Q: The target is a DUF4174 domain-containing protein from Rhodobacterales.

Target sequence: MKIKLSVFTAVFVASLSGASLAQDVTVDPPAVVTVDPAQMIRPAAEVTLDEFLWIKRPVVVFADNPADPRYVEQMDLLTSRLDPLDERDVVIITDTDPKARSAVRQELRPRGFSLTVLTKDGTIIFRSPAPRSEREISAAIDAVPLRRQEIRDRLNTVRE

Starting minibinder: SEEIKKEIRAVAKEKLKKNPNMTLTEAWAEIAKFLEKKGLSHALDLAAFLVVKAEYDKHQAEQQ

Co-folded model of the target and the binder:
């Protein structure tokens, strides 16, 4: 009960963060969060979904205004656990201004608060009208065939 | 701007001191009201959120 999960988690998390995967230099996990939120989180007005195709997994947070309690809760959940999301190549995209008619909003067409999670190939994994935890989002990402293949490919590279 | 971030931090700290049980959502709503009164509703953005959350998290840790 006490040992297996910690060894498993520590080893593969470092390998998946986009560092050199072929010859993973084992580094102790940081004692503090090392991911800069300003680097992972992009306003919808500054991006398109197409620029992330085959690069990142968009996690898109929509609300009708920035004070929506569901938006605040969702952002708190995401920003409290950025490292597992970064490990999965997530980019967080925020849109709290429907009037700006961002390209992201025009493509995904949310109503009110909406969380939309996409694969690297641009298909939607799920939409939610309510906030979801990082763990729920990560679990949904990990169940997708593209993600399962990505993990297998990285493991084969490391065994070389 | 840095000047607005400093004001947001100060207001958040003051509100949390006056109401130690304030939630993050409530603190954020107070910042939204503050900015609206100054005609700066456009400053209610990601940078502002990160400032308020950092102050909120620090406040929560200090109460432990």
């Amino acid at each position: 009960m006490k040992i297996k999960l910690s060894v498993f988690t520590a080893v593969f998390v470092a390998s998946l963060s986009g560092a050199s995967l072929a010859q993973d230099v084992t580094v102790d996990p940081p004692a503090v969060v090392t991911v800069d939120p300003a680097q992972m989180i992009r306003p919808a007005a500054e991006v398109t979904l197409d620029e992330f195709l085959w690069i990142k997994r968009p996690v898109v947070v929509f609300a009708d205004n920035p004070a929506d309690p569901r938006y605040v809760e969702q952002m708190d959940l995401l920003t409290s656990r950025l490292d597992p999301l970064d490990e999965r190549d997530v980019v967080i995209i925020t849109d709290t201004d429907p009037k700006a008619r961002s390209a992201v909003r025009q493509e995904l067409r949310p109503r009110g608060f909406s969380l939309t999670v996409l694969t690297k190939d641009g298909t939607i994994i799920f939409r939610s009208p309510a906030p979801r935890s990082e763990r729920e989002i990560s679990a949904a990402i990990d169940a997708v065939p593209l993600r399962r293949q990505e993990i297998r490919d990285r493991l084969n590279t490391v065994r070389e | 701007s840095e000047e607005i971030k400093k004001e947001i931090r100060a207001v958040a700290k003051e509100k949390l001191k006056k109401n130690p049980n304030m939630t993050l959502t409530e603190a954020w709503a107070e910042i939204a009201k503050f900015l609206e009164k100054k005609g700066l509703s456009h400053a209610l953005d990601l940078a502002a959120f990160l400032v308020v959350k950092a102050e909120y998290d620090k406040h929560q840790a200090e109460q432990q």

A: All structures and binding outcomes here are computed predictions, not measurements.

Q: With Thr25→Val in the binder, is binding tightened or loosened?

A: Seemingly neither, by prediction, so the starting design remains the incumbent. Thr25, on helix 2, rests against target Pro69. Valine trades the hydroxyl for a methyl and also reaches target Val72, without evident benefit.

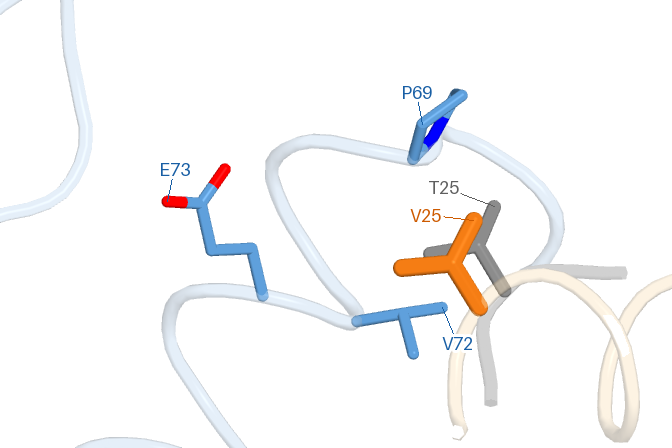
Thr25→Val, with the old side chain gray, the new one orange, and target Pro69, Val72 and Glu73 blue. These views use one predicted model apiece and draw its polar contacts as dashes; the description keeps to bonds found in a majority of the models.

Q: Is predicted binding lower or higher after Lys53→Arg?

A: Much lower. Lys53, on helix 3, forms a salt bridge with target Asp76, touches Thr79 and hydrogen-bonds to Ser80. The mutant has no reliable bound arrangement. Arginine keeps the charge, so its bulkier tip may be the difficulty.

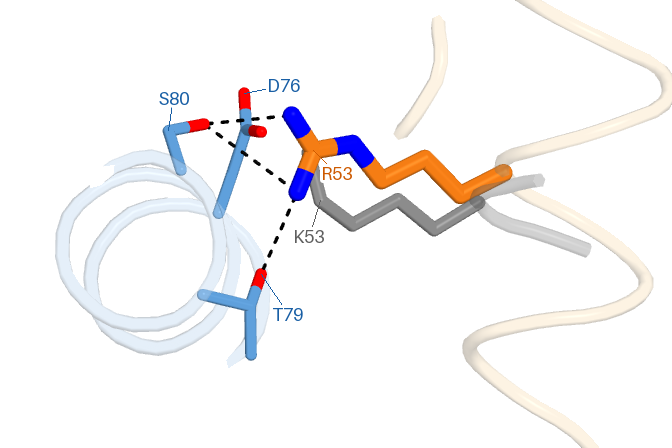
Lys53→Arg beside target Asp76, Thr79 and Ser80.

Q: Does the Leu24→Lys mutant lose affinity?

A: Yes, a large loss is predicted. Leu24, on helix 2, lies against target Val72 and Asp76. Lysine might seem a partner for that aspartate, but the mutant cannot be placed reliably, suggesting that nonpolar packing matters more here.

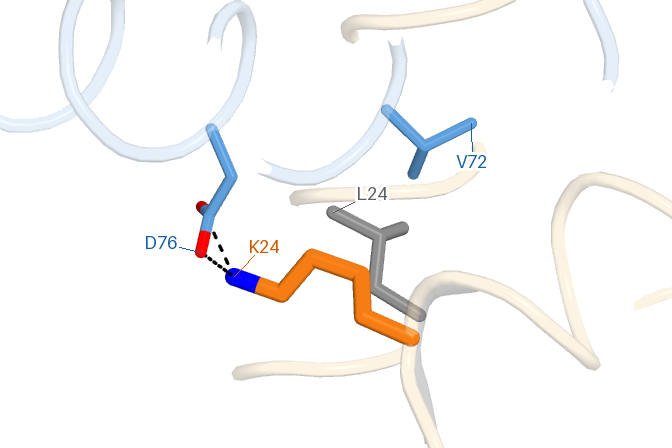
Leu24→Lys beside target Val72 and Asp76.

Q: What is your verdict on Phe49→Tyr: help, hindrance or neither?

A: A major hindrance to modelled binding. Phe49, on helix 3, meets target Met75, and tyrosine leaves the docking uncertain. Its added hydroxyl may be costly to bury.

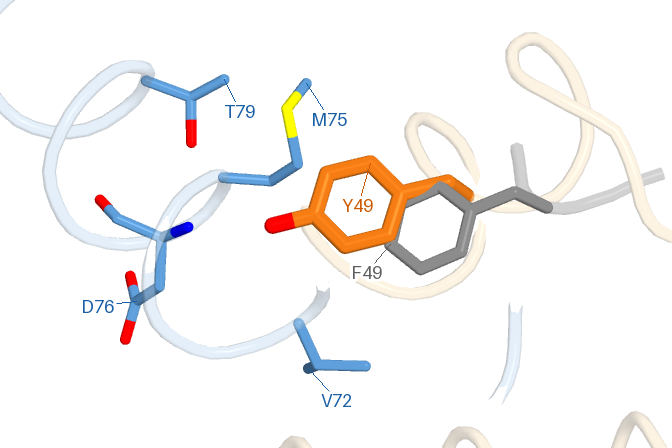
Phe49→Tyr with target Val72, Met75, Asp76 and Thr79.

Q: Imagine the incumbent with Thr25→Val/Leu46→Ile. How does its affinity compare?

A: It is predicted to be higher, and this mutant becomes the incumbent. Val25 again adds target Val72 to Pro69. On helix 3, Ile46 keeps leucine's contact with target Ile41 and gains Pro43. Since Val25 alone changes little, isoleucine's different branching probably helps, by itself or together with valine.

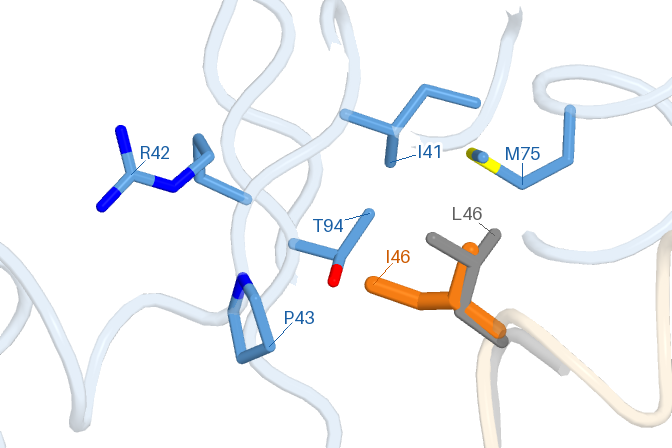
Leu46→Ile among target residues including Ile41, Arg42 and Pro43.

Q: Does His42→Gln tighten or loosen binding?

A: Neither, in the model, and the incumbent stays. This binder loop position makes no lasting target contact with either side chain.

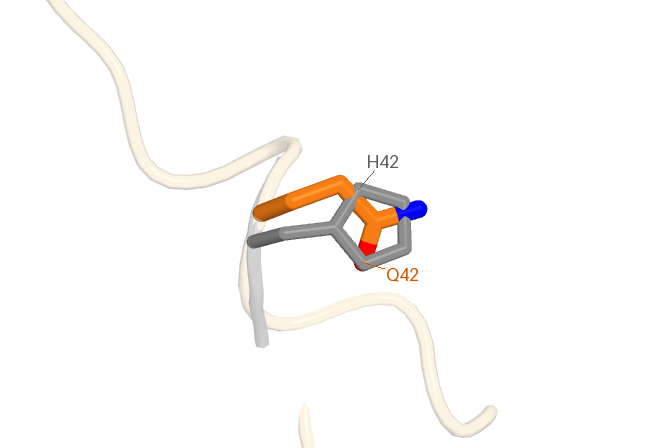
His42→Gln, with no target residue near enough to draw.

Q: Is binding lower or higher after Phe49→Leu?

A: Far lower, as computed. Leucine still touches target Met75, and binder Lys53 even gains packing against target Asp76, so the contacts do not explain the drop. Perhaps the ring fills space that leucine cannot.

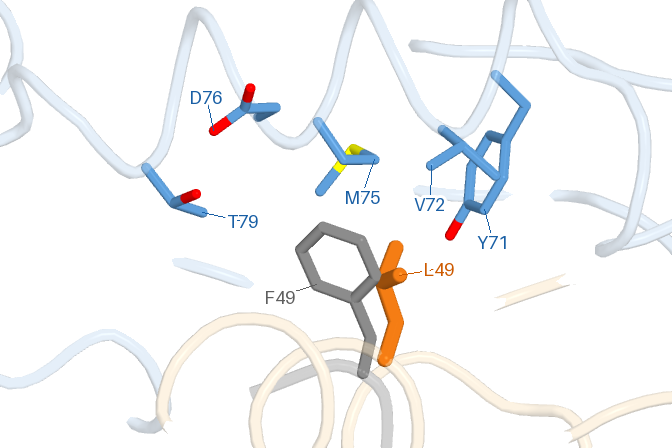
Phe49→Leu among target residues including Val72, Met75 and Asp76.

Q: Does Leu50→Tyr cost affinity?

A: Yes, predicted affinity falls sharply. Leu50, on helix 3, sits against target Pro37. Tyrosine also reaches target Ile41 and Thr79, and binder Asp57 no longer lies near the like-charged target Asp76. These apparent gains leave the loss unexplained, though the larger, more polar side chain may fit poorly.

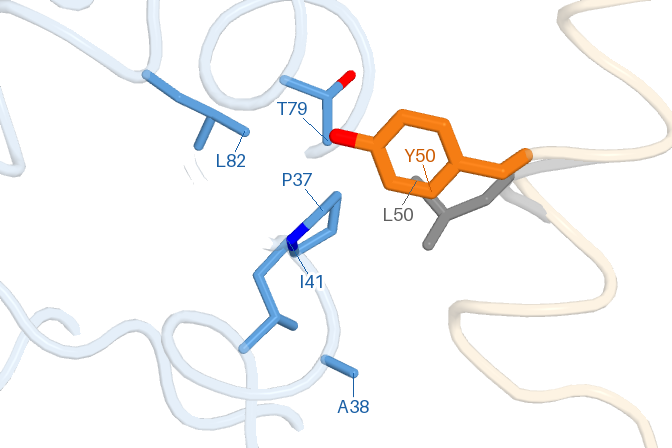
Leu50→Tyr among target residues including Pro37, Ile41 and Thr79.

Q: Is Leu24→Lys/Phe49→His a help, a hindrance or neither?

A: A severe hindrance, by prediction. Polar groups replace the side chains covering target Val72, Asp76 and Met75, and no dependable complex emerges. Lys24 is already damaging alone, so histidine's share is unknown.

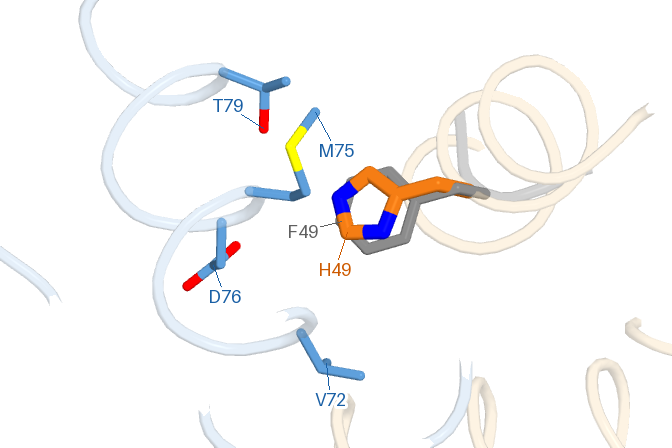
Phe49→His with target Val72, Met75, Asp76 and Thr79.

Q: Suppose the only replacement is Glu7→Gln. How does affinity compare?

A: Expected affinity is roughly unchanged, so Glu7 stays. The replacement removes a charge on helix 1, where neither residue steadily touches the target.

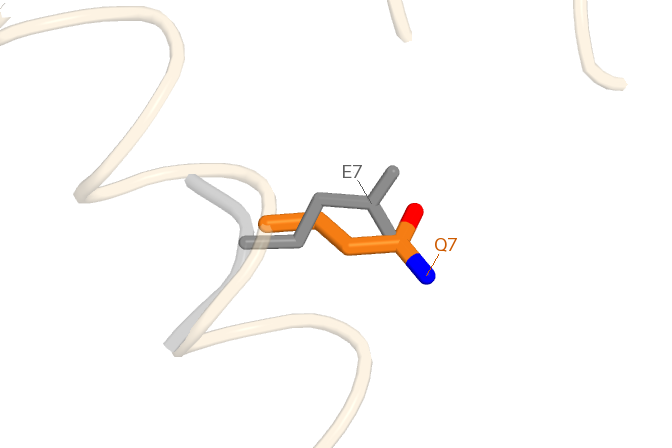
Glu7→Gln, with no target residue close enough to show.

Q: With Leu50→Ile/Lys53→Gln, is binding tightened or loosened?

A: Greatly loosened, the prediction says, with no trustworthy placement. Isoleucine reshapes the side chain facing target Pro37, while neutral glutamine cannot form a salt bridge with target Asp76. Either or both could be responsible.

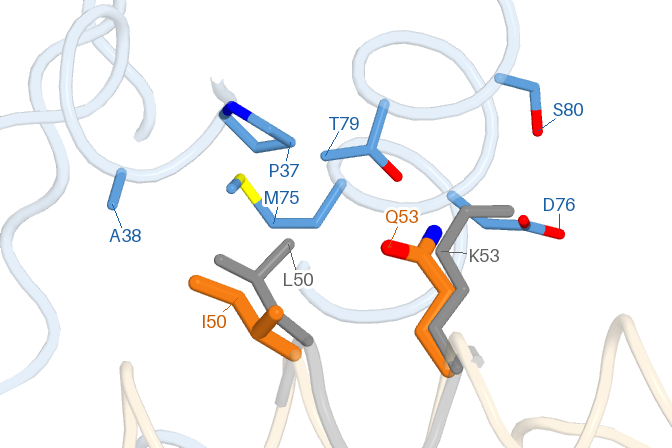
Leu50→Ile/Lys53→Gln laid onto the incumbent's pose, near target Pro37, Asp76, Thr79 and Ser80.

Q: Is binding lower or higher after Trp28→Met?

A: Higher, as modelled, making this the incumbent. Trp28, on helix 2, touches target Val72 and hydrogen-bonds to the backbone of Pro66. Methionine gives up that bond but keeps Val72, which binder Phe49 now also reaches. A slimmer, flexible nonpolar chain may let its neighbours settle closer.

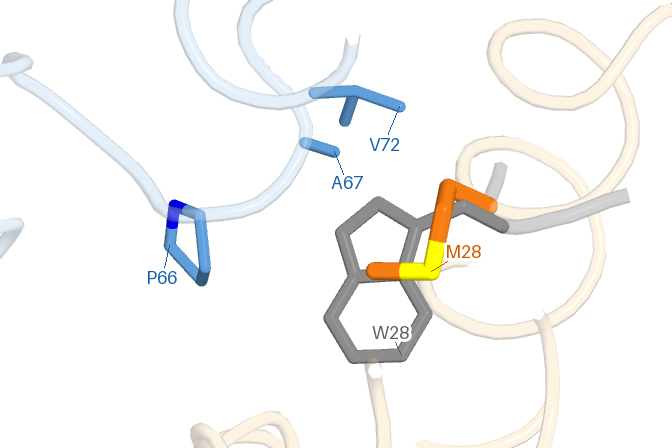
Trp28→Met beside target Pro66, Ala67 and Val72.

Q: Does the Met22→Leu/Ala32→Ile mutant lose affinity?

A: No, computed affinity is preserved, though neither replacement is kept. Loop position 22 has no stable target contact either way. On helix 2, Ala32 only grazes target Ala67, whereas isoleucine leans on both Pro66 and Ala67. Binder His42 also gains contact with Pro66, yet the extra packing brings no clear advantage.

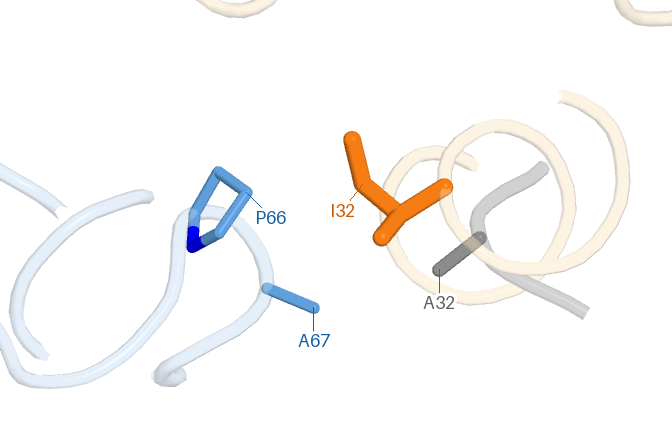
Ala32→Ile beside target Pro66 and Ala67.

Q: What is your verdict on Leu44→His/Lys53→Arg?

A: A large predicted hindrance. Leu44, in a binder loop, touches target Pro66, and histidine loses that contact. Arg53 keeps the salt bridge to target Asp76 and hydrogen-bonds to Thr79 and Ser80. That looks favorable, but arginine alone fares badly, so the blame cannot simply go to histidine.

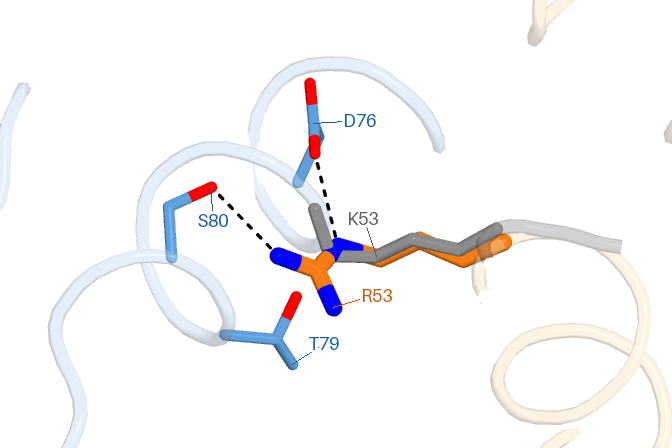
Lys53→Arg with target Asp76, Thr79 and Ser80.

Q: Picture the incumbent with Phe49→Leu/Lys53→Arg. How does affinity compare?

A: It is predicted to be far lower, and the binder's position is uncertain. The mutant lacks both the ring against target Val72 and Met75 and the lysine at target Asp76. Each replacement is also harmful separately.

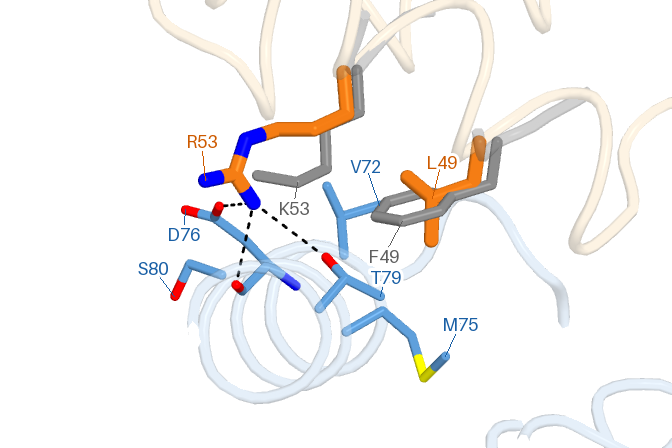
Phe49→Leu/Lys53→Arg with target Val72, Met75, Asp76, Thr79 and Ser80.

Q: Does Met28→Lys tighten or loosen binding?

A: It loosens modelled binding greatly, leaving no convincing complex. Lysine is flexible like methionine, but its charge probably suits the nonpolar contact with target Val72 poorly.

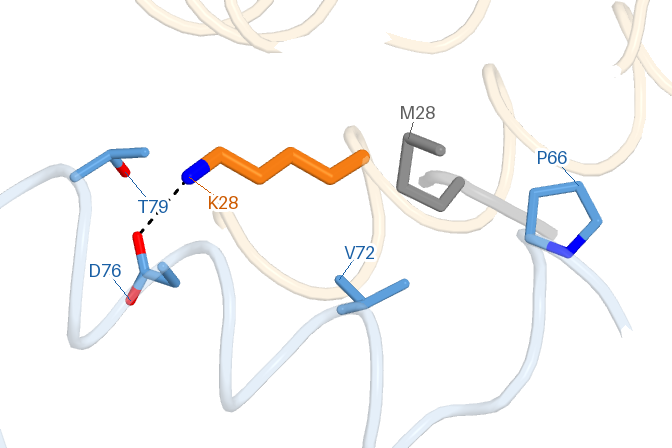
Met28→Lys with target Pro66, Val72, Asp76 and Thr79.

Q: Is binding lower or higher after Leu24→Ser/Phe49→Val?

A: Much lower by prediction, with no reliable docking. Both side chains shrink, plausibly removing cover from target Val72 and Met75, but their effects cannot be separated.

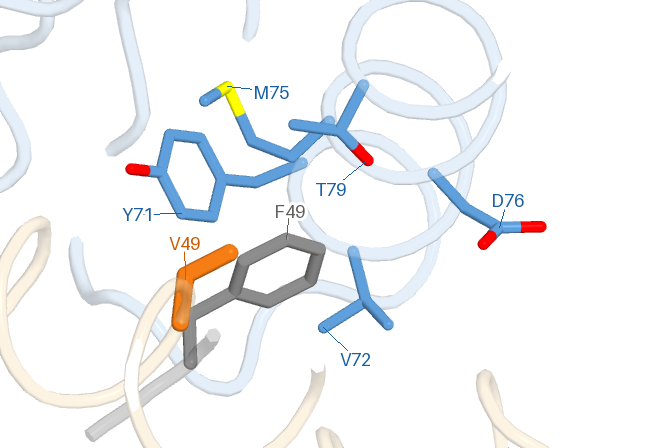
Phe49→Val among target residues including Tyr71, Val72 and Met75.

Q: Does the Leu44→Tyr mutant lose affinity?

A: Yes, the computed loss is large. Leucine's contact with target Pro66 disappears, and tyrosine finds no steady substitute. Histidine loses it too, suggesting that this loop position suits an aliphatic chain better than a polar ring.

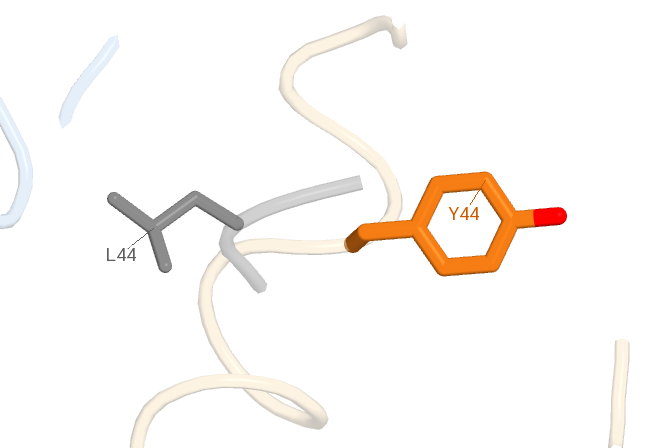
Leu44→Tyr, with the old binder laid onto the new pose and no target residue near enough to draw.

Q: Which design comes out best overall?

A: The one carrying Thr25→Val/Trp28→Met/Leu46→Ile. It is predicted to bind better than the start, and its interface is modelled with confidence.

Its sequence: SEEIKKEIRAVAKEKLKKNPNMTLVEAMAEIAKFLEKKGLSHALDIAAFLVVKAEYDKHQAEQQ

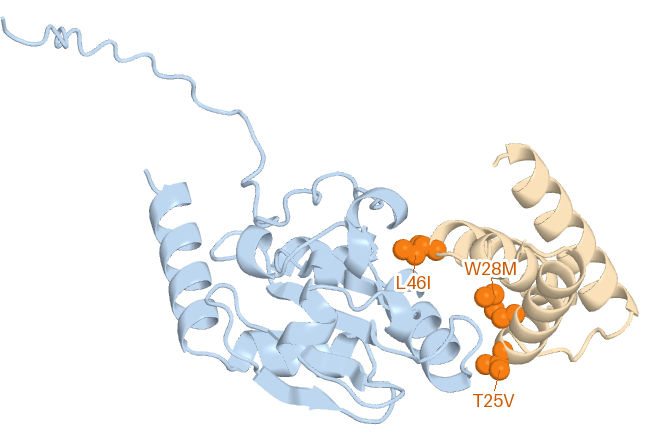
The whole final complex, with the target pale blue, the binder pale orange, and the side chains from Thr25→Val/Trp28→Met/Leu46→Ile as orange spheres.

Q: What does this target want from a binder?

A: The predictions favor a closely fitted nonpolar surface. Binder Leu24, Val25, Met28 and Phe49 gather around target Val72, with Val25 also on Pro69 and Phe49 on Met75. Aliphatic side chains extend that surface: Leu44 against target Pro66, Ile46 against Ile41 and Pro43, and Leu50 against Pro37. Lysine is the favored polar anchor at binder position 53, meeting target Asp76, Thr79 and Ser80.

They disfavor lysine at binder positions 24 and 28, tyrosine at 44, 49 and 50, leucine at 49, and arginine at 53. The replacements tried away from the interface change little. Within it, even conservative swaps can cost much predicted affinity, and added contacts do not guarantee a gain.